# Designing a nanobody against a HicA family toxin

The target is a HicA family addiction module toxin from the Parcubacteria group.

Target sequence: MSNDIKHKDLYLKLGNIKRAEEWLKAAETLNLRICGGGKHPYTIRDPKKPDDNGKGSLIAVIQTTLHKTINQKIFKEILKFGIPEEDIWRALDLL

Starting nanobody, numbered sequentially along its chain: QVQLAESGGGLVQAGGSLRLSCAASGRISRILTMGWFRQAPGKERDFVAGIQWSTGNTYYADSVKGRFTITRDNYKNTLYLQMDSLKPEDTAVYYCKGLFILGGSGSVVDVWGQGTLVTVSS

Structure prediction before any mutation:
């Protein structure tokens, strides 16, 4: 059996996330590093790589336009980093 | 809106110390991150140090580790940079930067200060 998403209904509704603030608040709750802004997209990064603004610390890019597919990608990237699925849903205030 | 006001820059001899301050004001719901960047003449603006506001986790560029210390006063919404063992290559305009969630709207804003000049003489 695959290690797919347990909360498939929530996953299919990720298109409801419209604003970067929702991901940034979640990242803060998950104790992940937040970088970027201004001319650059916001990024979520590994907090254990404190001096790396390069690709080595990157978990996810918070795209300027947020829609279902982009939000699903961000969710999977945070999951791949090793955050438990339920913790991600709680950080988004969806569980 | 949110405004950032830096202070504490000046002229100092090599080996000396300075303390920069950056006060955030305005309609702030949350401070997400704050940090310091610097720009030497003819160069790009480089990251110096940052702090994740809620956790207090700190981040430093390799060039300043062990010499600079970033701290915050959560009550005053003020960021500090203690700069010790200053070198001529630390000469730059130092900018405070912050990422905030606004009160009222809940929008994220990215704010820069006007900068404060640090000159380190030989």
């Amino acid at each position: 059996m695959s290690n797919d998403i347990k909360h498939k209904d929530l996953y299919l509704k990720l298109g409801n996330i419209k604003r970067a603030e929702e991901w940034l608040k979640a990242a803060e709750t998950l104790n992940l590093r937040i970088c970027g802004g201004g001319k650059h997209p916001y990024t979520i990064r590994d907090p254990k790589k404190p001096d790396d603004n390069g690709k080595g610390s990157l978990i996810a890019v918070i795209q300027t336009t947020l829609h279902k597919t982009i939000n699903q990608k961000i969710f999977k990237e945070i999951l791949k980093f090793g955050i438990p699925e339920e913790d991600i849903w709680r950080a988004l205030d969806l569980l | 809106q949110v405004q950032l006001a830096e202070s504490g820059g000046g002229l100092v001899q090599a080996g000396g110390s300075l303390r920069l301050s950056c006060a955030a004001s305005g309609r702030i719901s949350r401070i997400l991150t704050m940090g310091w960047f610097r720009q030497a003449p003819g160069k790009e603006r480089d990251f110096v140090a940052g702090i994740q506001w809620s956790t207090g986790n700190t981040y430093y560029a390799d060039s300043v580790k062990g010499r600079f210390t970033i701290t915050r006063d959560n009550y005053k919404n003020t960021l500090y940079l203690q700069m010790d063992s200053l070198k001529p290559e630390d000469t730059a305009v130092y900018y405070c930067k912050g990422l905030f969630i606004l009160g009222g709207s809940g929008s994220v804003v990215d704010v820069w200060g006007q900068g404060t000049l640090v000159t380190v003489s030989s």

All structures and binding effects described here are predicted by computer, not measured.

## Leucine 32 to phenylalanine, serine 107 to aspartate, valine 108 to leucine

Q: The binder's Leu32 (CDR1) touches target Leu24. In CDR3, Ser107 hydrogen-bonds to target Arg19, and Val108 meets Glu21, Leu24 and Tyr42. What do these edits do?

A: Predicted affinity rises sharply, making this the running best. Phe32 spreads across target Leu24, Lys25, Glu28 and Ile34, Asp107 forms a salt bridge with Arg19, and Leu108 keeps valine's partners. Fuller coverage of the target helix probably helps, though no edit is tested alone.

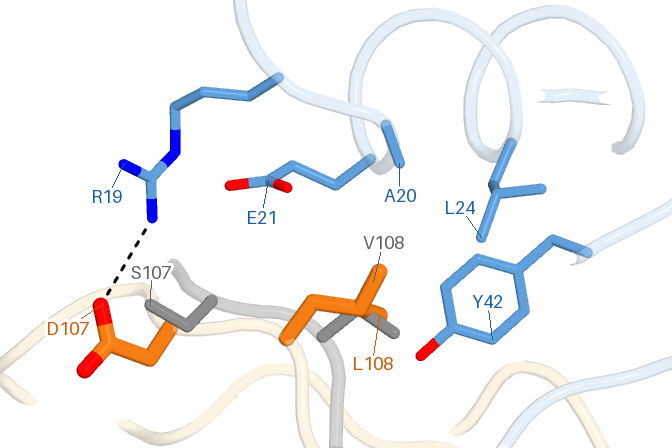
Positions 107 and 108 near target Arg19, Glu21, Leu24 and Tyr42, with old side chains gray, new ones orange and target residues blue. Dashes in these pictures mark polar contacts in a single prediction; some don't hold up in repeat predictions, and the text doesn't count them.

## Arginine 30 to tyrosine, threonine 55 to asparagine

Q: Arg30 (CDR1) pairs with target Glu28 but lies near the likewise positive Lys25, while Thr55 (CDR2) grazes target Asn31. How does replacing both fare?

A: The pair is predicted to be helpful and is carried forward. Tyr30 rests against Lys25 and Glu28, hydrogen-bonding to the latter, and Asn55 hydrogen-bonds to Asn31. Less repulsion, the added polar contact or both could be responsible.

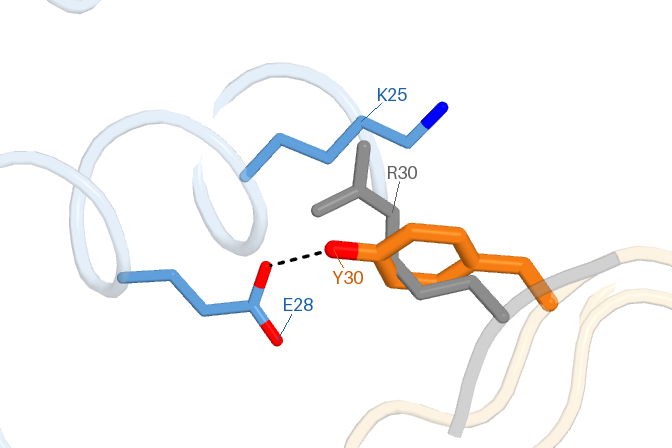
Arginine 30 to tyrosine, beside target Lys25 and Glu28.

## Phenylalanine 32 to leucine, leucine 108 to alanine

Q: Phe32 now covers target Glu21, Leu24, Lys25 and Glu28, and Leu108 touches Leu24 and Tyr42. What if both shrink?

A: Predicted affinity falls steeply, so the running best stands. Of those partners, the binder's Leu32 keeps only Leu24 and Glu28, and Ala108 loses Leu24. Together they probably leave this hydrophobic patch underfilled.

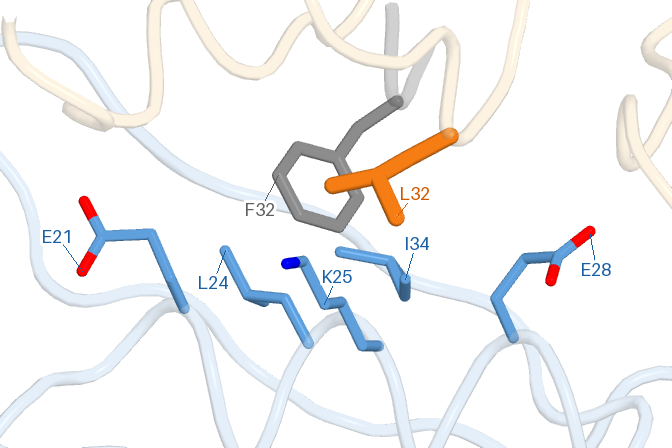
Phenylalanine 32 to leucine, with target Glu21, Leu24, Lys25 and Glu28.

## Threonine 33 to methionine, tyrosine 59 to alanine

Q: Thr33 (CDR1) contacts target Ile34, and Tyr59 (CDR2) lies against target Arg33 and Pro47. What happens when one grows and the other shrinks?

A: The combination is predicted to be very harmful and is dropped. Met33 additionally reaches target Cys35, but Ala59 leaves Arg33 and Pro47. Losing the ring is a plausible cause, although methionine may contribute.

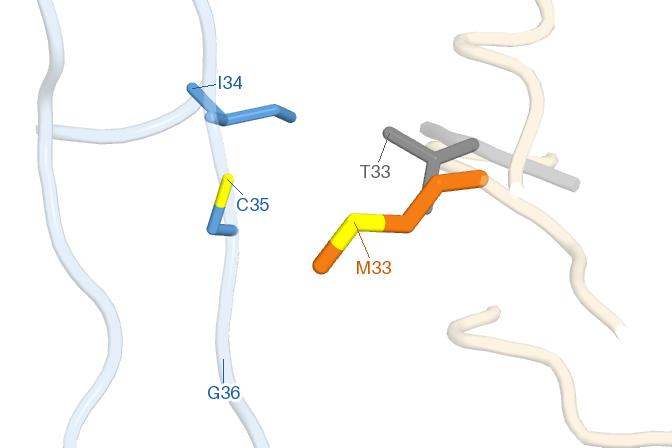
Threonine 33 to methionine, near target Ile34 and Cys35.

## Aspartate 110 to alanine

Q: Asp110 (CDR3) touches target Gly37 and hydrogen-bonds to Tyr42 and the Gly38 backbone. What does alanine do here?

A: Predicted affinity rises, giving a new running best. Ala110 retains just the Gly37 contact, while the binder's Lys97 gains a hydrogen bond to that glycine's backbone. Aspartate's bonds may not have repaid the cost of stripping water from its charge.

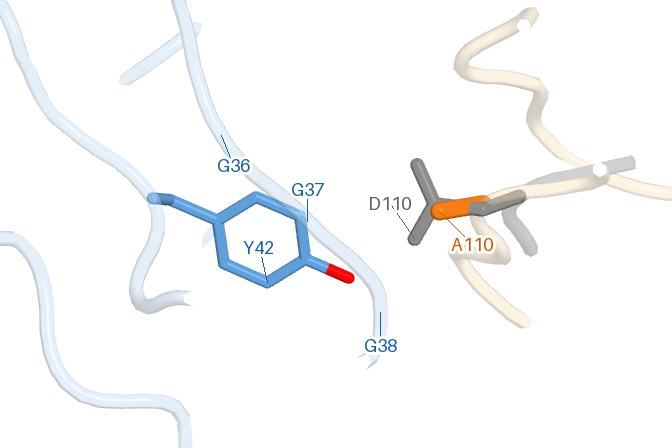
Aspartate 110 to alanine, by target Gly37, Gly38 and Tyr42.

## Tyrosine 59 to phenylalanine, leucine 108 to alanine

Q: Tyr59 sits on target Arg33 and Pro47, and Leu108 on Glu21, Leu24 and Tyr42. What comes of trimming both?

A: This is predicted to be harmful and is not kept. Phe59 preserves tyrosine's contacts, whereas Ala108 gains backbone hydrogen bonds but loses Leu24. That points to position 108, without clearing the missing hydroxyl.

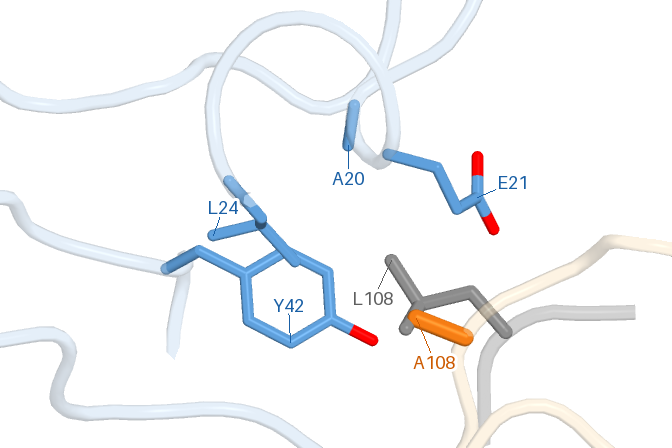
Leucine 108 to alanine, facing target Glu21, Leu24 and Tyr42.

## Leucine 108 to valine

Q: Leu108 still spans target Glu21, Leu24 and Tyr42. How does valine, one carbon smaller, compare?

A: Predicted affinity falls, and leucine stays. Val108 holds Glu21 and Tyr42 but misses Leu24, suggesting that reach matters in this design.

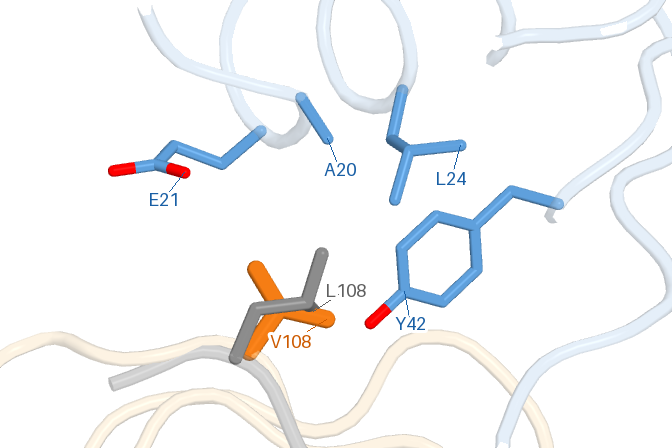
Leucine 108 to valine, among target Glu21, Leu24 and Tyr42.

## Tyrosine 59 to leucine

Q: What if leucine replaces the Tyr59 ring against target Arg33 and Pro47?

A: A large fall in predicted affinity leaves the running best unchanged. Leu59 touches the same residues, so its contacts alone do not explain this. A flat ring may fit better, and elsewhere the binder loses contacts with target Glu28, Ile34 and Asp52.

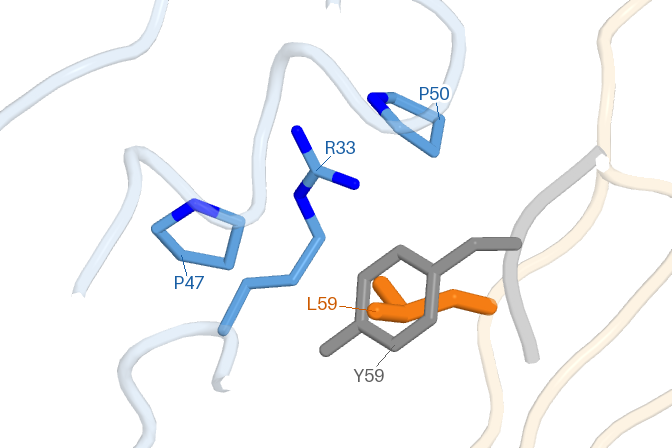
Tyrosine 59 to leucine, against target Arg33 and Pro47.

## Leucine 99 to tyrosine, leucine 108 to glycine

Q: Both CDR3 leucines touch target Tyr42, and Leu108 also meets Glu21 and Leu24. What follows from enlarging one and removing the other's side chain?

A: The edits are predicted to be severely harmful and are discarded. No reliable binding arrangement emerges, so crowding at 99 and a cavity at 108 are only guesses.

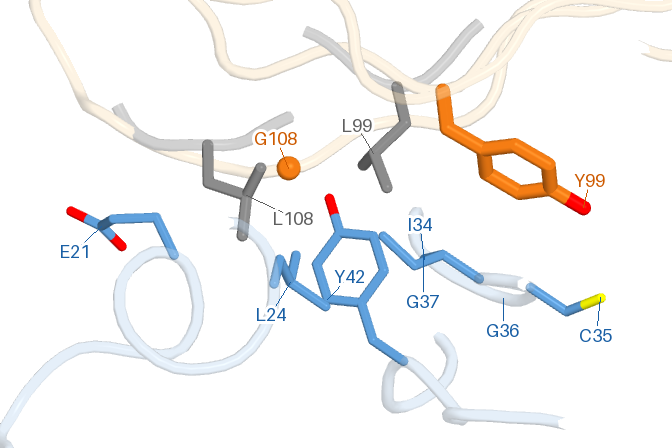
Leucine 99 to tyrosine and leucine 108 to glycine, with target Leu24, Cys35 and Tyr42.

## Glutamine 52 to tyrosine

Q: Gln52 (CDR2) leans on target Arg33 and hydrogen-bonds to the backbone of target Leu32 and Ile34. How does tyrosine fare?

A: Predicted affinity falls heavily, and glutamine remains. The complex cannot be modelled with confidence. A bulky ring probably cannot reproduce the amide's bonds along this strand edge.

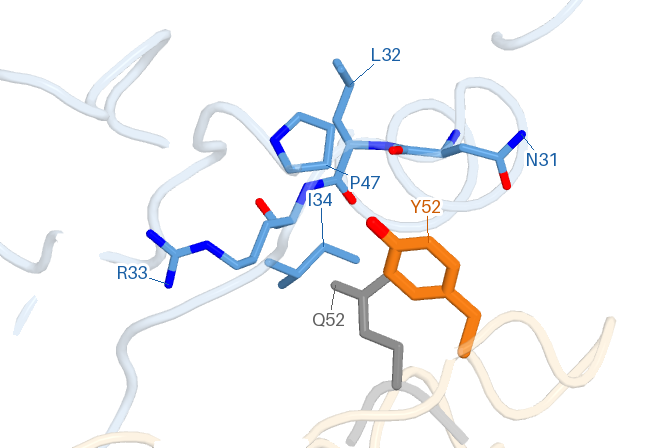
Glutamine 52 to tyrosine, alongside target Leu32, Arg33 and Ile34.

## Serine 54 to arginine, leucine 99 to isoleucine

Q: Ser54 (CDR2) only brushes target Glu28, and Leu99 contacts target Tyr42. What do these replacements bring?

A: They are predicted to be helpful and become part of the running best. Arg54 lies against Glu28, and Ile99 touches target Cys35 as well as Tyr42. Complementary charge or a closer fit could explain the gain.

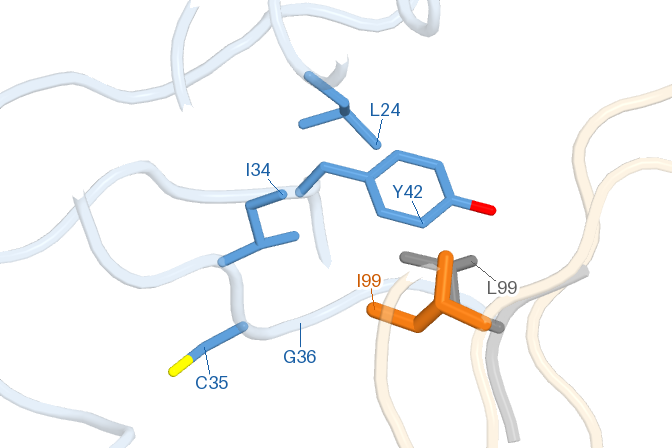
Leucine 99 to isoleucine, near target Cys35 and Tyr42.

## Isoleucine 99 to serine

Q: Ile99 rests on target Cys35 and Tyr42. What about a small polar residue?

A: The edit is predicted to be harmless but brings no gain, so isoleucine stays. Ser99 loses Cys35 yet still touches Tyr42 and hydrogen-bonds to it, perhaps compensating.

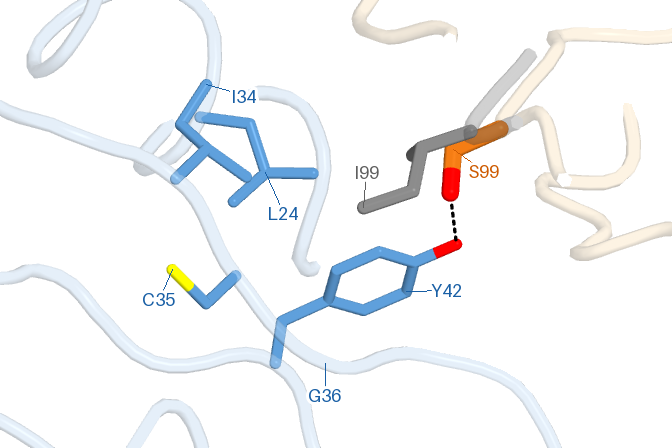
Isoleucine 99 to serine, beside target Cys35 and Tyr42.

## Threonine 33 to tryptophan, arginine 54 to tyrosine

Q: Thr33 now just grazes target Ile34, and Arg54 meets target Glu28. How do aromatic rings perform here?

A: Predicted affinity falls sharply, and neither is adopted. Trp33 scarcely contacts Ile34, Tyr54 stays on Glu28, and the binder's Phe32 loses Ile34. Excess bulk or the lost positive charge may be to blame.

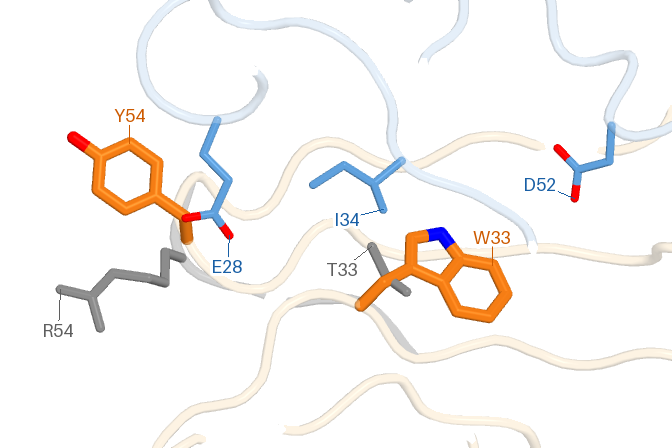
Threonine 33 to tryptophan and arginine 54 to tyrosine, with target Glu28 and Ile34.

## Valine 109 to threonine

Q: Val109 (CDR3) makes only glancing contact with target Tyr42. What does threonine change?

A: Predicted affinity holds about level, and valine is retained. Thr109 is similar in shape and equally peripheral, which probably explains the tolerance.

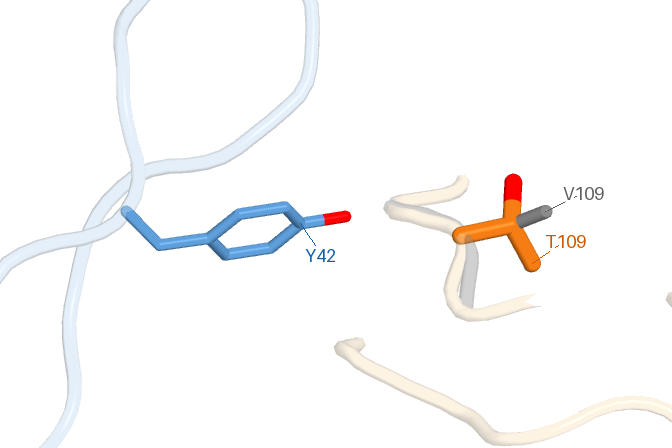
Valine 109 to threonine, near target Tyr42.

## Tyrosine 30 to isoleucine, phenylalanine 32 to methionine, valine 109 to tyrosine

Q: Tyr30 engages target Lys25 and Glu28, Phe32 covers Glu21, Leu24, Lys25 and Ile34, and Val109 skims Tyr42. What happens when all three change?

A: The set is predicted to be harmful and is rejected. Ile30 loses Glu28, Met32 keeps only Leu24 and Lys25, and Tyr109 remains marginal. Thinner CDR1 coverage of the helix is the likeliest reason.

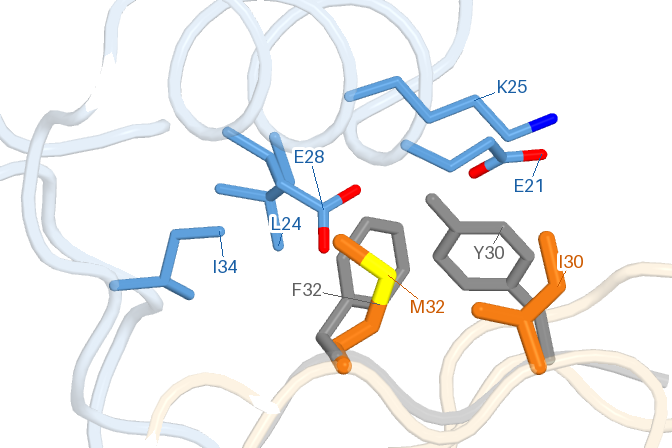
Tyrosine 30 to isoleucine and phenylalanine 32 to methionine, facing target Leu24, Lys25 and Glu28.

## Tyrosine 30 to arginine, aspartate 107 to serine, leucine 108 to valine

Q: Tyr30 contacts target Lys25 and Glu28, Asp107 now lacks a steady partner, and Leu108 touches target Ala20, Glu21, Leu24 and Tyr42. What if all three revert?

A: The reversion is predicted to be harmless, though it does not displace the running best. Arg30 and Arg54 both form salt bridges with Glu28, and Ser107 brushes Glu21. Val108 reaches Leu24 this time, which may explain why valine is tolerated here.

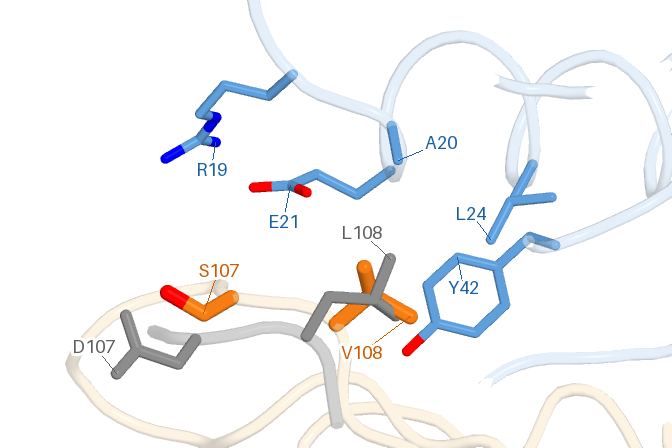
Aspartate 107 to serine and leucine 108 to valine, near target Arg19, Glu21 and Leu24.

## Tyrosine 30 to leucine, phenylalanine 32 to isoleucine

Q: Tyr30 lies on target Lys25 and Glu28, and Phe32 on Glu21, Leu24, Lys25 and Ile34. How do branched side chains compare?

A: Predicted affinity falls, so both rings stay. Leu30 hardly reaches Lys25, and Ile32 touches only Ile34. These smaller residues seem unable to cover the helix.

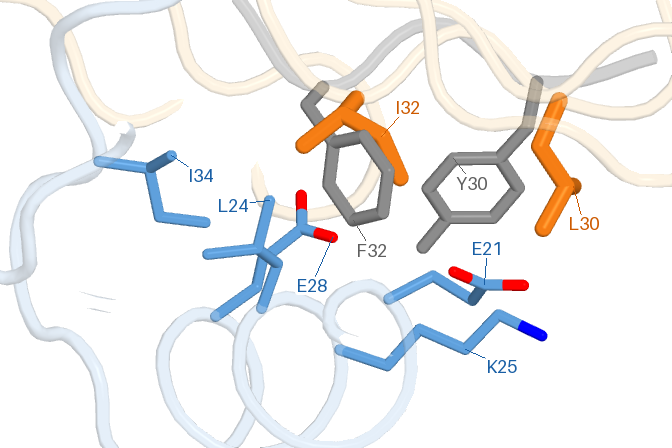
Tyrosine 30 to leucine and phenylalanine 32 to isoleucine, with target Lys25, Glu28 and Ile34.

## What this target wants from a binder

The best design overall arose from serine 54 to arginine with leucine 99 to isoleucine. It also carries Tyr30, Phe32, Asn55, Asp107, Leu108 and Ala110. Its interface is confidently modelled, and its predicted affinity is far above the starting design's.

Final sequence: QVQLAESGGGLVQAGGSLRLSCAASGRISYIFTMGWFRQAPGKERDFVAGIQWRNGNTYYADSVKGRFTITRDNYKNTLYLQMDSLKPEDTAVYYCKGIFILGGSGDLVAVWGQGTLVTVSS

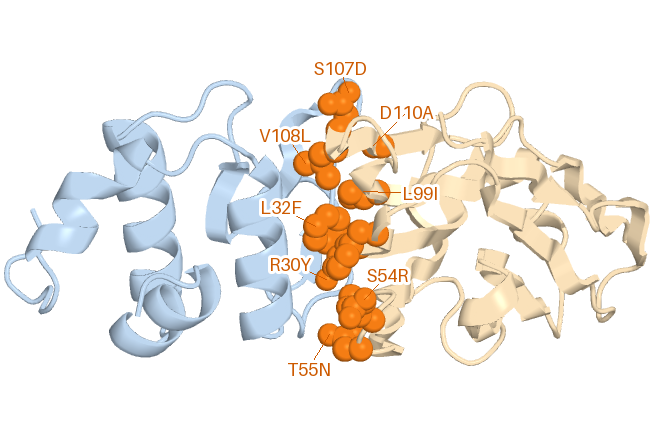
The final complex, with the target pale blue, the binder pale orange and side chains that differ from the start as orange spheres.

The predictions favor covering the target helix around Leu24 with phenylalanine at binder position 32 and leucine at 108, where valine serves only in some settings. Target Glu28 suits long polar or positive partners: tyrosine or arginine at 30, and arginine at 54. Much of this evidence comes from combined edits.

Single edits give firmer support to Gln52 for bonding to the target backbone, Tyr59 against target Arg33 and Pro47, and a small, uncharged Ala110 beside the glycine loop. Position 99 accepts isoleucine or serine, and 109 accepts valine or threonine.

The predictions argue against tyrosine at 52, losing the ring at 59 and aspartate at 110. Designs with nonaromatic replacements at 32, alanine or glycine at 108, or bulkier residues at 33 also fall in predicted affinity, though always alongside other edits.